# Nanobody substitutions against a GOLD domain-containing protein

Target, a GOLD domain-containing protein from an Ignavibacteriales bacterium: MKIFSIILMTTILSSCSVFDDDDITRPVPVDSVFVNNTSNLSADFTAKIYCGSYCWKNTYFEKSINGNNVFIKIFAVSDESSVCPAVCVEYQIPINITLPVSGSYTFHFWKSDTSSIDTTIILGM

Starting binder, a 124-residue nanobody: QVQLQESGGGLVQAGGSLKLSCTASGLTSNTKAMGWFRQIARKKREFVASIIISDGETNYLDSVKGRFIISRDDAKNTLYLQMNSLKPEDTAVYYCAAASTDDDLDQAGQWDYWGQGTQVTVSS

Here is the predicted structure of the unmutated complex.
């Protein structure tokens, strides 16, 4: 009778892998940005997204540097099979960026393929 | 300016091999790591492999361990990814990247510089 409990544990582990196949990600527009703090080569931001979803499991960002331009794109993860209310939820996303060298940087937070929310910060001075 | 450019992508049959190259220019002494990511539509960029510049320590995604080999030629400033025993699941755009940190290298947000990507397609 003790073997029956072990079989149930392995069934639970199998269902976790199916869960990962349903996750999708997409870029989400940043609507405003607040500079919380700057220190040495780091900048802390709060990015606001005015119309997010209750069904977002998490967010993450990607960073790319070209010269003195830092490009930030925020992504939201959701389960493709989820049924979600059509209601806007505001998200405030903390973003910490550390840069490799001191300088004056323009940060471009992606809003669309043709627009961004921009802010210029001097770091390491 | 830092520039990374990938090459060597293409179409290959399952079980085959492919070698990717990434030429780098403008990297500074602040660069601590180079690596490879891959991405398919609507999915997060997935970490594939990294190499630490100072000591050559490598790390790999579990699903590619034993099949993929990251290496670097310091004299040519070139990063490689040897991909063996390729599977259809390896089909993706492959990106070369460089970072000024050696922490949390499995997360795309830690990387500063990116190439434009090279398509790898593995047919069954």
């Amino acid at each position: 009778m003790k073997i029956f409990s072990i079989i149930l544990m392995t069934t639970i582990l199998s269902s976790c892998s199916v869960f990962d196949d349903d996750d999708i990600t997409r870029p989400v527009p940043v609507d405003s940005v607040f500079v919380n703090n700057t220190s040495n080569l780091s900048a802390d931001f709060t990015a606001k997204i005015y119309c997010g979803s209750y069904c977002w499991k998490n967010t993450y960002f990607e960073k790319s540097i070209n010269g003195n331009n830092v490009f930030i794109k925020i992504f939201a993860v959701s389960d493709e099979s989820s049924v979600c209310p059509a209601v806007c939820v505001e998200y405030q996303i903390p973003i910490n960026i550390t840069l490799p060298v001191s300088g004056s940087y323009t940060f471009h937070f992606w809003k669309s393929d043709t627009s961004s929310i921009d802010t210029t910060i001097i770091l390491g001075m | 300016q830092v520039q990374l450019q990938e090459s060597g992508g293409g179409l290959v049959q399952a079980g085959g091999s492919l070698k990717l190259s990434c030429t780098a220019s403008g990297l500074t002494s602040n660069t601590k790591a180079m690596g490879w990511f891959r991405q398919i539509a609507r999915k997060k960029r997935e970490f594939v492999a990294s190499i630490i510049i100072s000591d050559g320590e490598t790390n790999y995604l579990d699903s590619v361990k034993g099949r993929f080999i990251i290496s670097r030629d310091d004299a040519k400033n070139t990063l490689y990814l040897q991909m063996n025993s390729l599977k259809p699941e390896d089909t993706a755009v492959y990106y070369c990247a460089a970072a000024s940190t050696d922490d949390d290298l499995d997360q795309a947000g830690q990387w500063d510089y990116w190439g434009q990507g090279t398509q790898v397609t593995v047919s069954s």

The site includes the target's strand from Y60 to N66, strand residues D23 to T25 and T98, and loop residues D21, D22, G67, E80, P100 and V101. The binder meets it mainly with CDR3 and framework residues. Numbering is sequential along each chain, with no antibody scheme.

All structures and binding changes here are computed, not measured. Each design is made from the running best and compared with it.

## Design 1: W111Q

Q: If you try W111Q in the binder's CDR3, what binding outcome would you anticipate?

A: A large predicted decline. W111 only grazes target K63, yet with glutamine the complex cannot be placed reliably. So little contact does not explain the loss; the tryptophan may support the shape of CDR3.

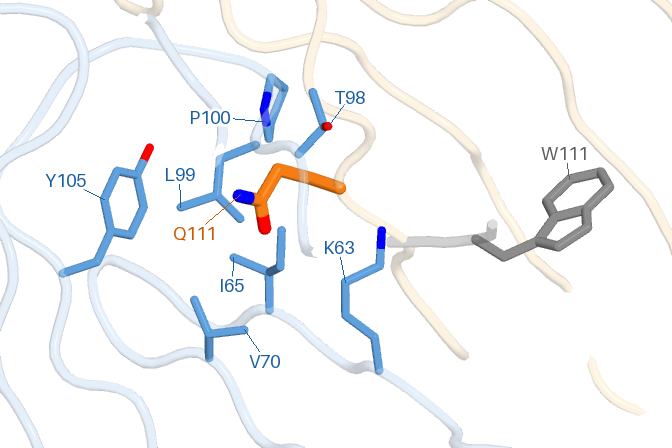
W111Q laid onto the earlier design's pose near target K63, I65 and P100, with the old side chain gray, the new one orange and target residues blue. Each close-up shows one of several predicted models, with close polar atoms joined by dashes; the text counts only contacts that most of the models share.

## Design 2: D112Y

Q: Is the CDR3 variant D112Y likely to gain or lose affinity?

A: It is likely to lose a great deal. Binder D112 forms a salt bridge with target K63, rests against I65 and shares a backbone hydrogen bond with it. Tyrosine is bulky and cannot supply the negative charge, and no dependable pose emerges.

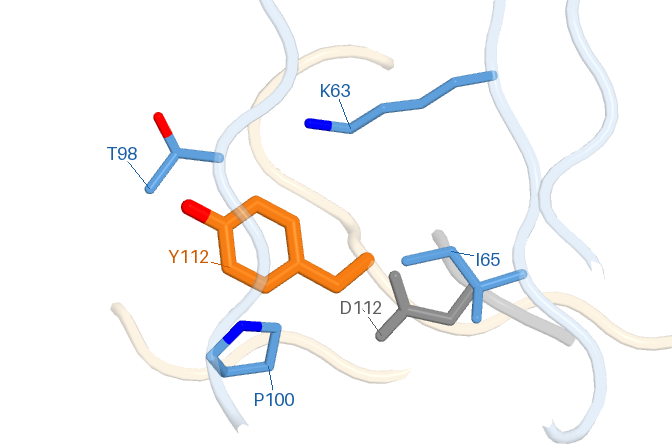
D112Y with target K63, I65, T98 and P100.

## Design 3: Y113G

Q: Does Y113G in CDR3 help or harm predicted binding?

A: It harms it severely. The binder's Y113 lies against target I65, a natural partner for an aromatic ring. Glycine removes that surface and may loosen the backbone, leaving the binder's position uncertain.

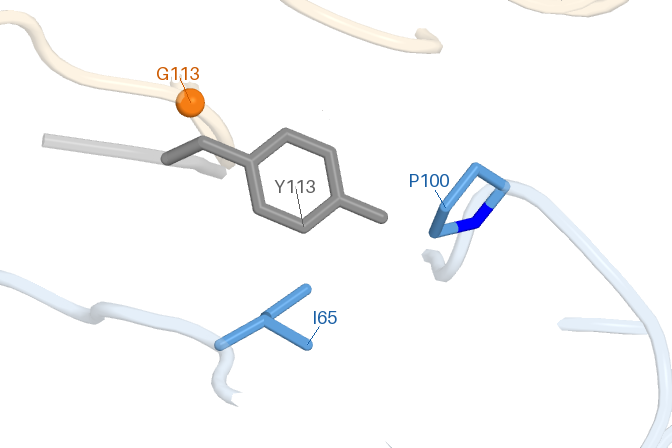
Y113G with target I65 and P100.

## Design 4: D112A

Q: What does D112A do to the binder's modelled affinity?

A: It lowers it sharply, with no reliable docking. Alanine is small but cannot pair with target K63, so tyrosine's bulk is probably not the whole explanation at this position.

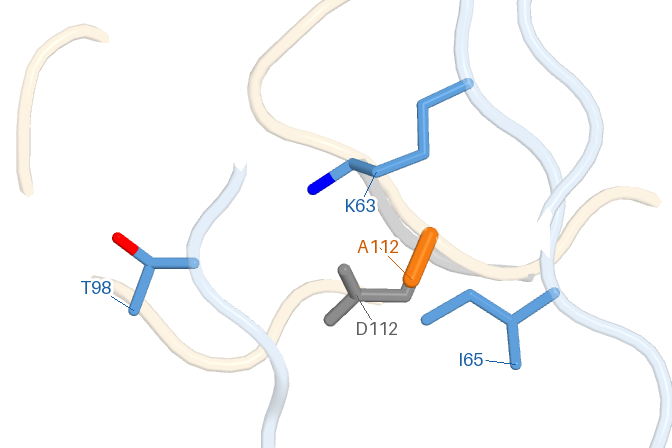
D112A laid onto the earlier design's pose, with target K63, I65 and T98.

## Design 5: D112F

Q: How do you expect D112F to affect complex formation?

A: It is predicted to be strongly disfavoured. Phenylalanine could in principle suit target I65, but it gives up the salt bridge to K63, and the pose is unresolved.

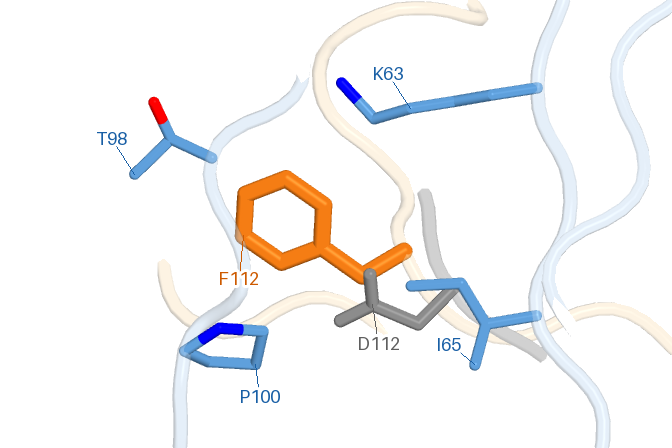
D112F with target K63, I65, T98 and P100.

## Design 6: N30F

Q: What would you anticipate from N30F in CDR1?

A: Essentially no predicted change. Binder N30 brushes target P100 and V101, while phenylalanine settles against V101. The new hydrophobic contact brings no evident benefit, and N30 stays.

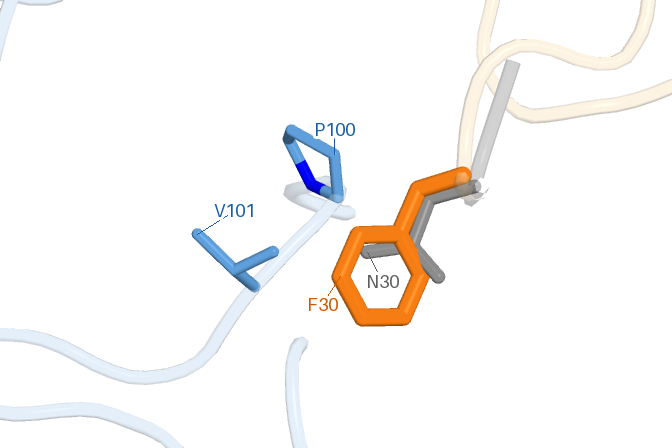
N30F with target P100 and V101.

## Design 7: D112M

Q: Would D112M be expected to gain or lose affinity?

A: To lose heavily. Methionine can bend to fit where a ring cannot, yet it also yields no trustworthy pose. Flexibility apparently does not replace the charge facing target K63.

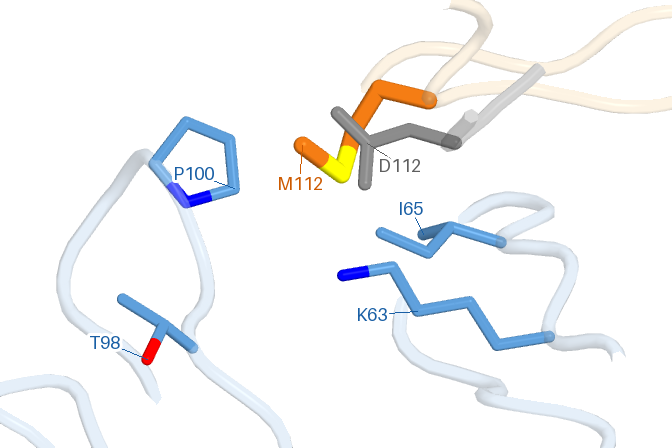
D112M with target K63, I65, T98 and P100.

## Design 8: A108L

Q: Does A108L in CDR3 help or harm?

A: It helps predicted binding. The binder's alanine makes only glancing contact with target E62, whereas leucine reaches Y60. Nestling a moderately sized hydrophobic side chain against that ring plausibly accounts for the gain. A108L becomes the running best.

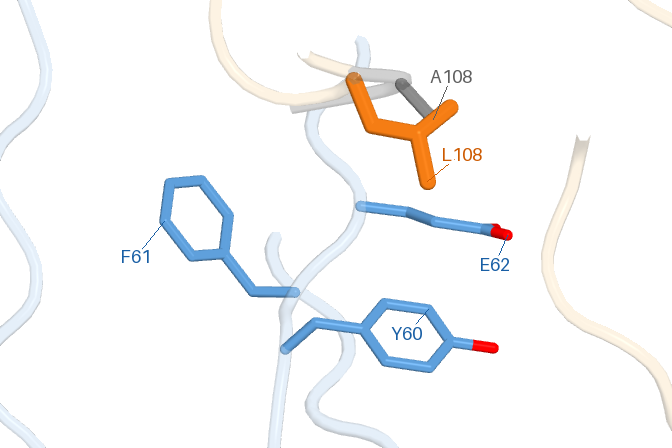
A108L with target Y60, F61 and E62.

## Design 9: L108D

Q: What does L108D do to predicted affinity?

A: It lowers it greatly. The leucine contact with target Y60 goes, and aspartate brings a negative charge close to target E62, probably causing repulsion. A new contact between binder Q1 and target G67 does not compensate.

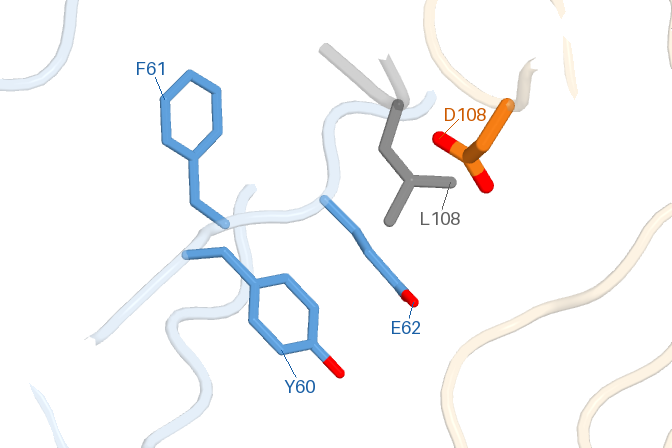
L108D with target Y60, F61 and E62.

## Design 10: D112G

Q: Predict the effect of D112G on complex formation.

A: It is strongly disfavoured in the prediction, and the pose is in doubt. Glycine retains the backbone groups that bond to target I65, but has no side chain for K63. Those groups alone seem insufficient.

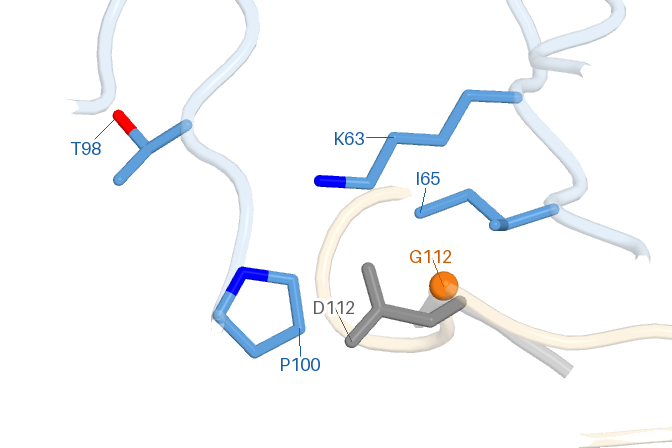
D112G with target K63, I65, T98 and P100.

## Design 11: L108W

Q: If you try L108W, what would you anticipate?

A: A steep predicted decline. Leucine fits against target Y60, but tryptophan leaves no credible placement. Its large, rigid ring system may not fit the space, so hydrophobicity alone seems not to be enough. L108 stays.

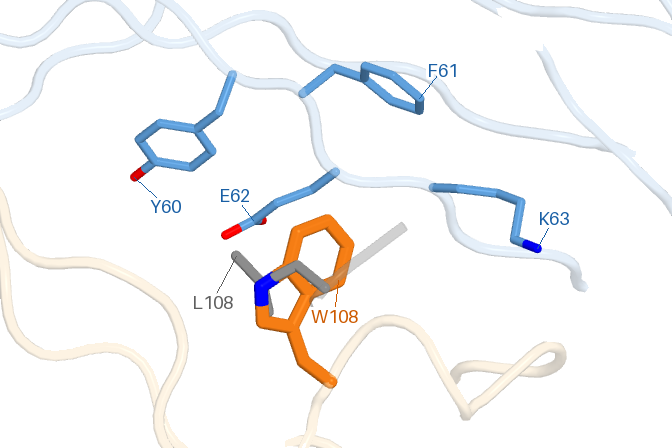
L108W with target Y60, F61, E62 and K63.

## Design 12: D112S

Q: Is D112S likely to gain or lose affinity?

A: It is likely to lose much of it, with no settled pose. Serine is small and polar, but its neutral hydroxyl appears a poor replacement for a carboxylate beside target K63.

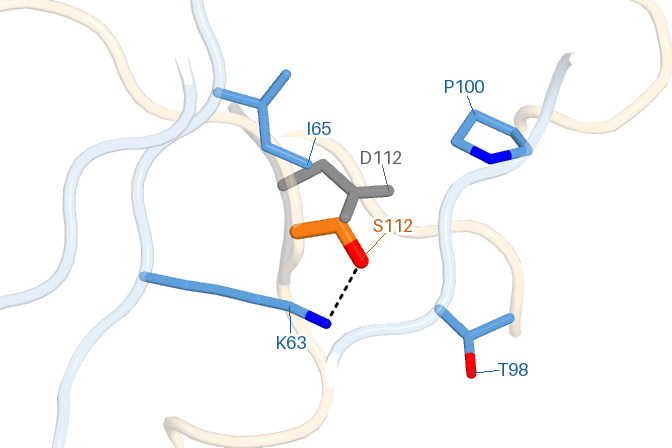
D112S with target K63, I65, T98 and P100.

## Design 13: Q110L

Q: Does Q110L in CDR3 help or harm predicted binding?

A: Neither, really. Glutamine and leucine both just skim target K63, so the change in polarity probably has little to act on. The binder keeps Q110.

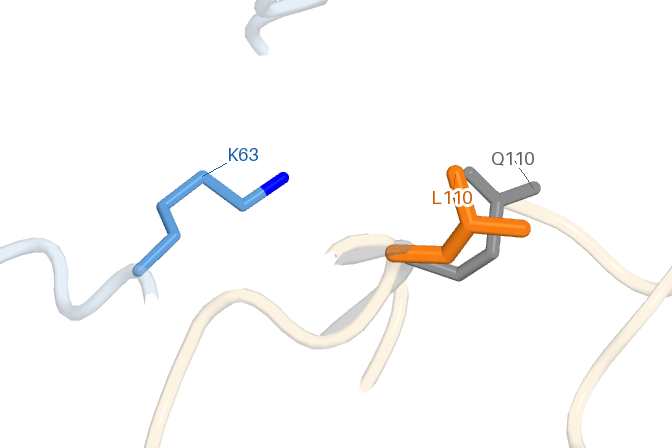
Q110L with target K63.

## Design 14: G109D

Q: What does G109D in CDR3 do to modelled affinity?

A: Nothing meaningful. Binder G109 hydrogen-bonds to target K63 through its backbone. Aspartate preserves that bond and adds contact with F61, though a charged group is an unpromising partner for a nonpolar residue. G109 stays.

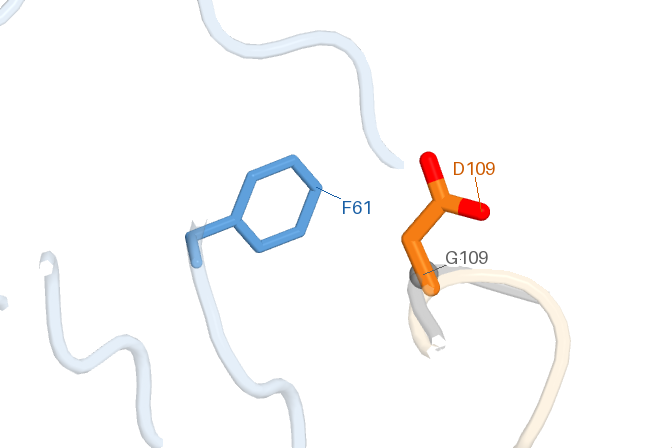
G109D with target F61.

## Design 15: A33V

Q: What do you predict for complex formation with A33V in CDR1?

A: It is predicted to be favoured. Neither alanine nor valine keeps contact with the target, but hydrogen bonds appear elsewhere: binder N30 to the backbone of target P100, and binder G109 to target F61, backbone to backbone. Valine may act indirectly by adjusting how the loops sit. A33V joins A108L in the running best.

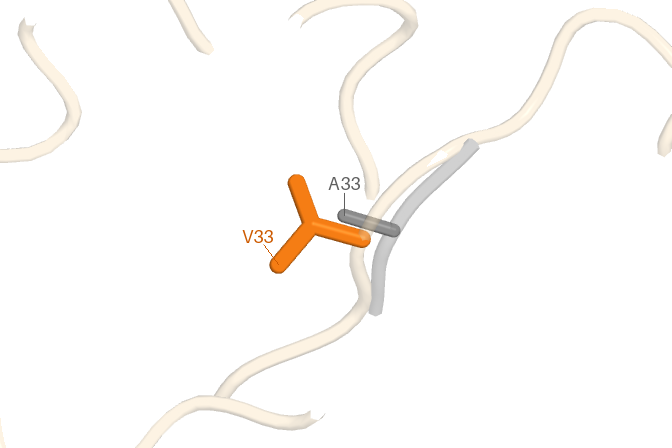
A33V, with no target residue close enough to be drawn.

## Design 16: Q110M

Q: What outcome would you anticipate for Q110M?

A: Predicted binding holds about steady. Like glutamine and leucine, methionine hardly meets target K63, suggesting a tolerant, peripheral position. Q110 is retained.

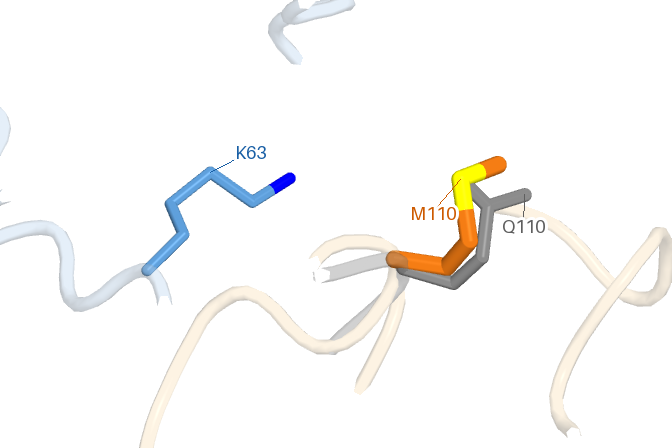
Q110M with target K63, the old binder laid onto the new pose.

## Design 17: D112L

Q: Assess whether D112L is likely to gain or lose affinity.

A: A large loss is predicted. Leucine keeps the backbone hydrogen bond with target I65 and lies against K63, I65, L99 and P100, while binder N30 gains packing against P100. However, the salt bridge disappears, as does the backbone bond between binder G109 and target F61. Broader nonpolar contact apparently cannot make up for these polar interactions.

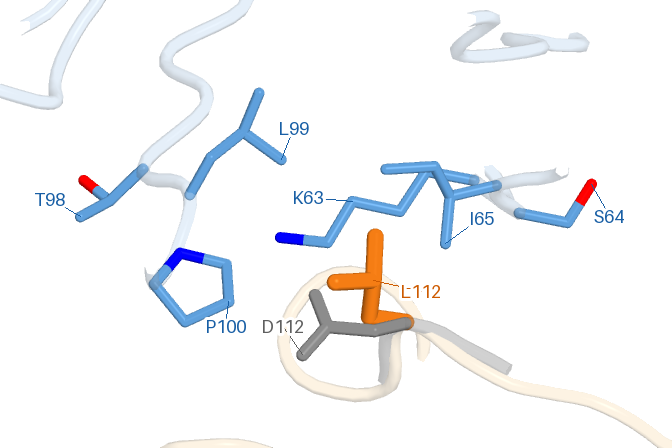
D112L with target K63, S64, I65, T98, L99 and P100.

## The overall best

Design 15, carrying A33V + A108L, is the best overall. Its predicted binding is far better than the start's, and its interface is modelled with confidence.

Final binder: QVQLQESGGGLVQAGGSLKLSCTASGLTSNTKVMGWFRQIARKKREFVASIIISDGETNYLDSVKGRFIISRDDAKNTLYLQMNSLKPEDTAVYYCAAASTDDDLDQLGQWDYWGQGTQVTVSS

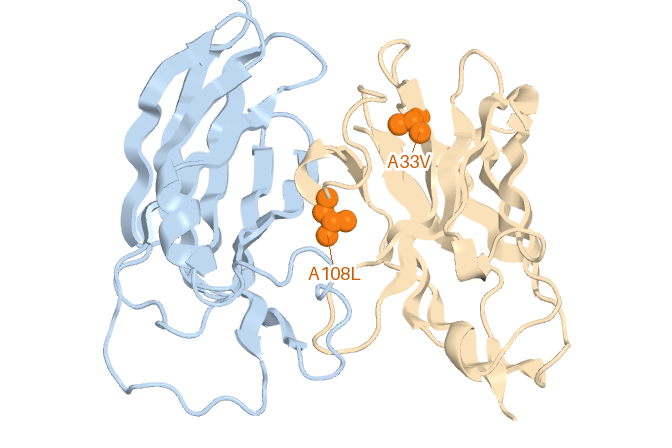
The final complex, with the target pale blue, the binder pale orange and the side chains that differ from the start as orange spheres.

## What this target wants

The predictions favour a CDR3 that follows the target's strand from Y60 to I65, combining backbone hydrogen bonds with well-matched side chains. Aspartate is preferred at binder 112, opposite target K63. Every replacement tried fares far worse, although all are neutral and glutamate is untested. Binder 108 favours a medium hydrophobic side chain, leucine, against target Y60 and E62. Y113 supplies a ring against target I65, and W111 appears important despite its slight contact; each is tested with only one replacement.

In CDR1, valine is favoured over alanine at 33, probably indirectly. The substitutions tried at binder 30, 109 and 110 make little predicted difference.

Other contacts are present in both the starting and final models but remain untested. Binder R42 and R45 form salt bridges with target E80 and E62, and R42 also meets I24 and T25. Binder K43 bonds to the backbone of target D21 and D23, K44 lies against Y60, S100 against P100, and W114 engages K63 and S64.

The predictions argue against removing the charge at binder 112, giving up the rings at 111 or 113, or placing an acidic or very bulky residue at 108.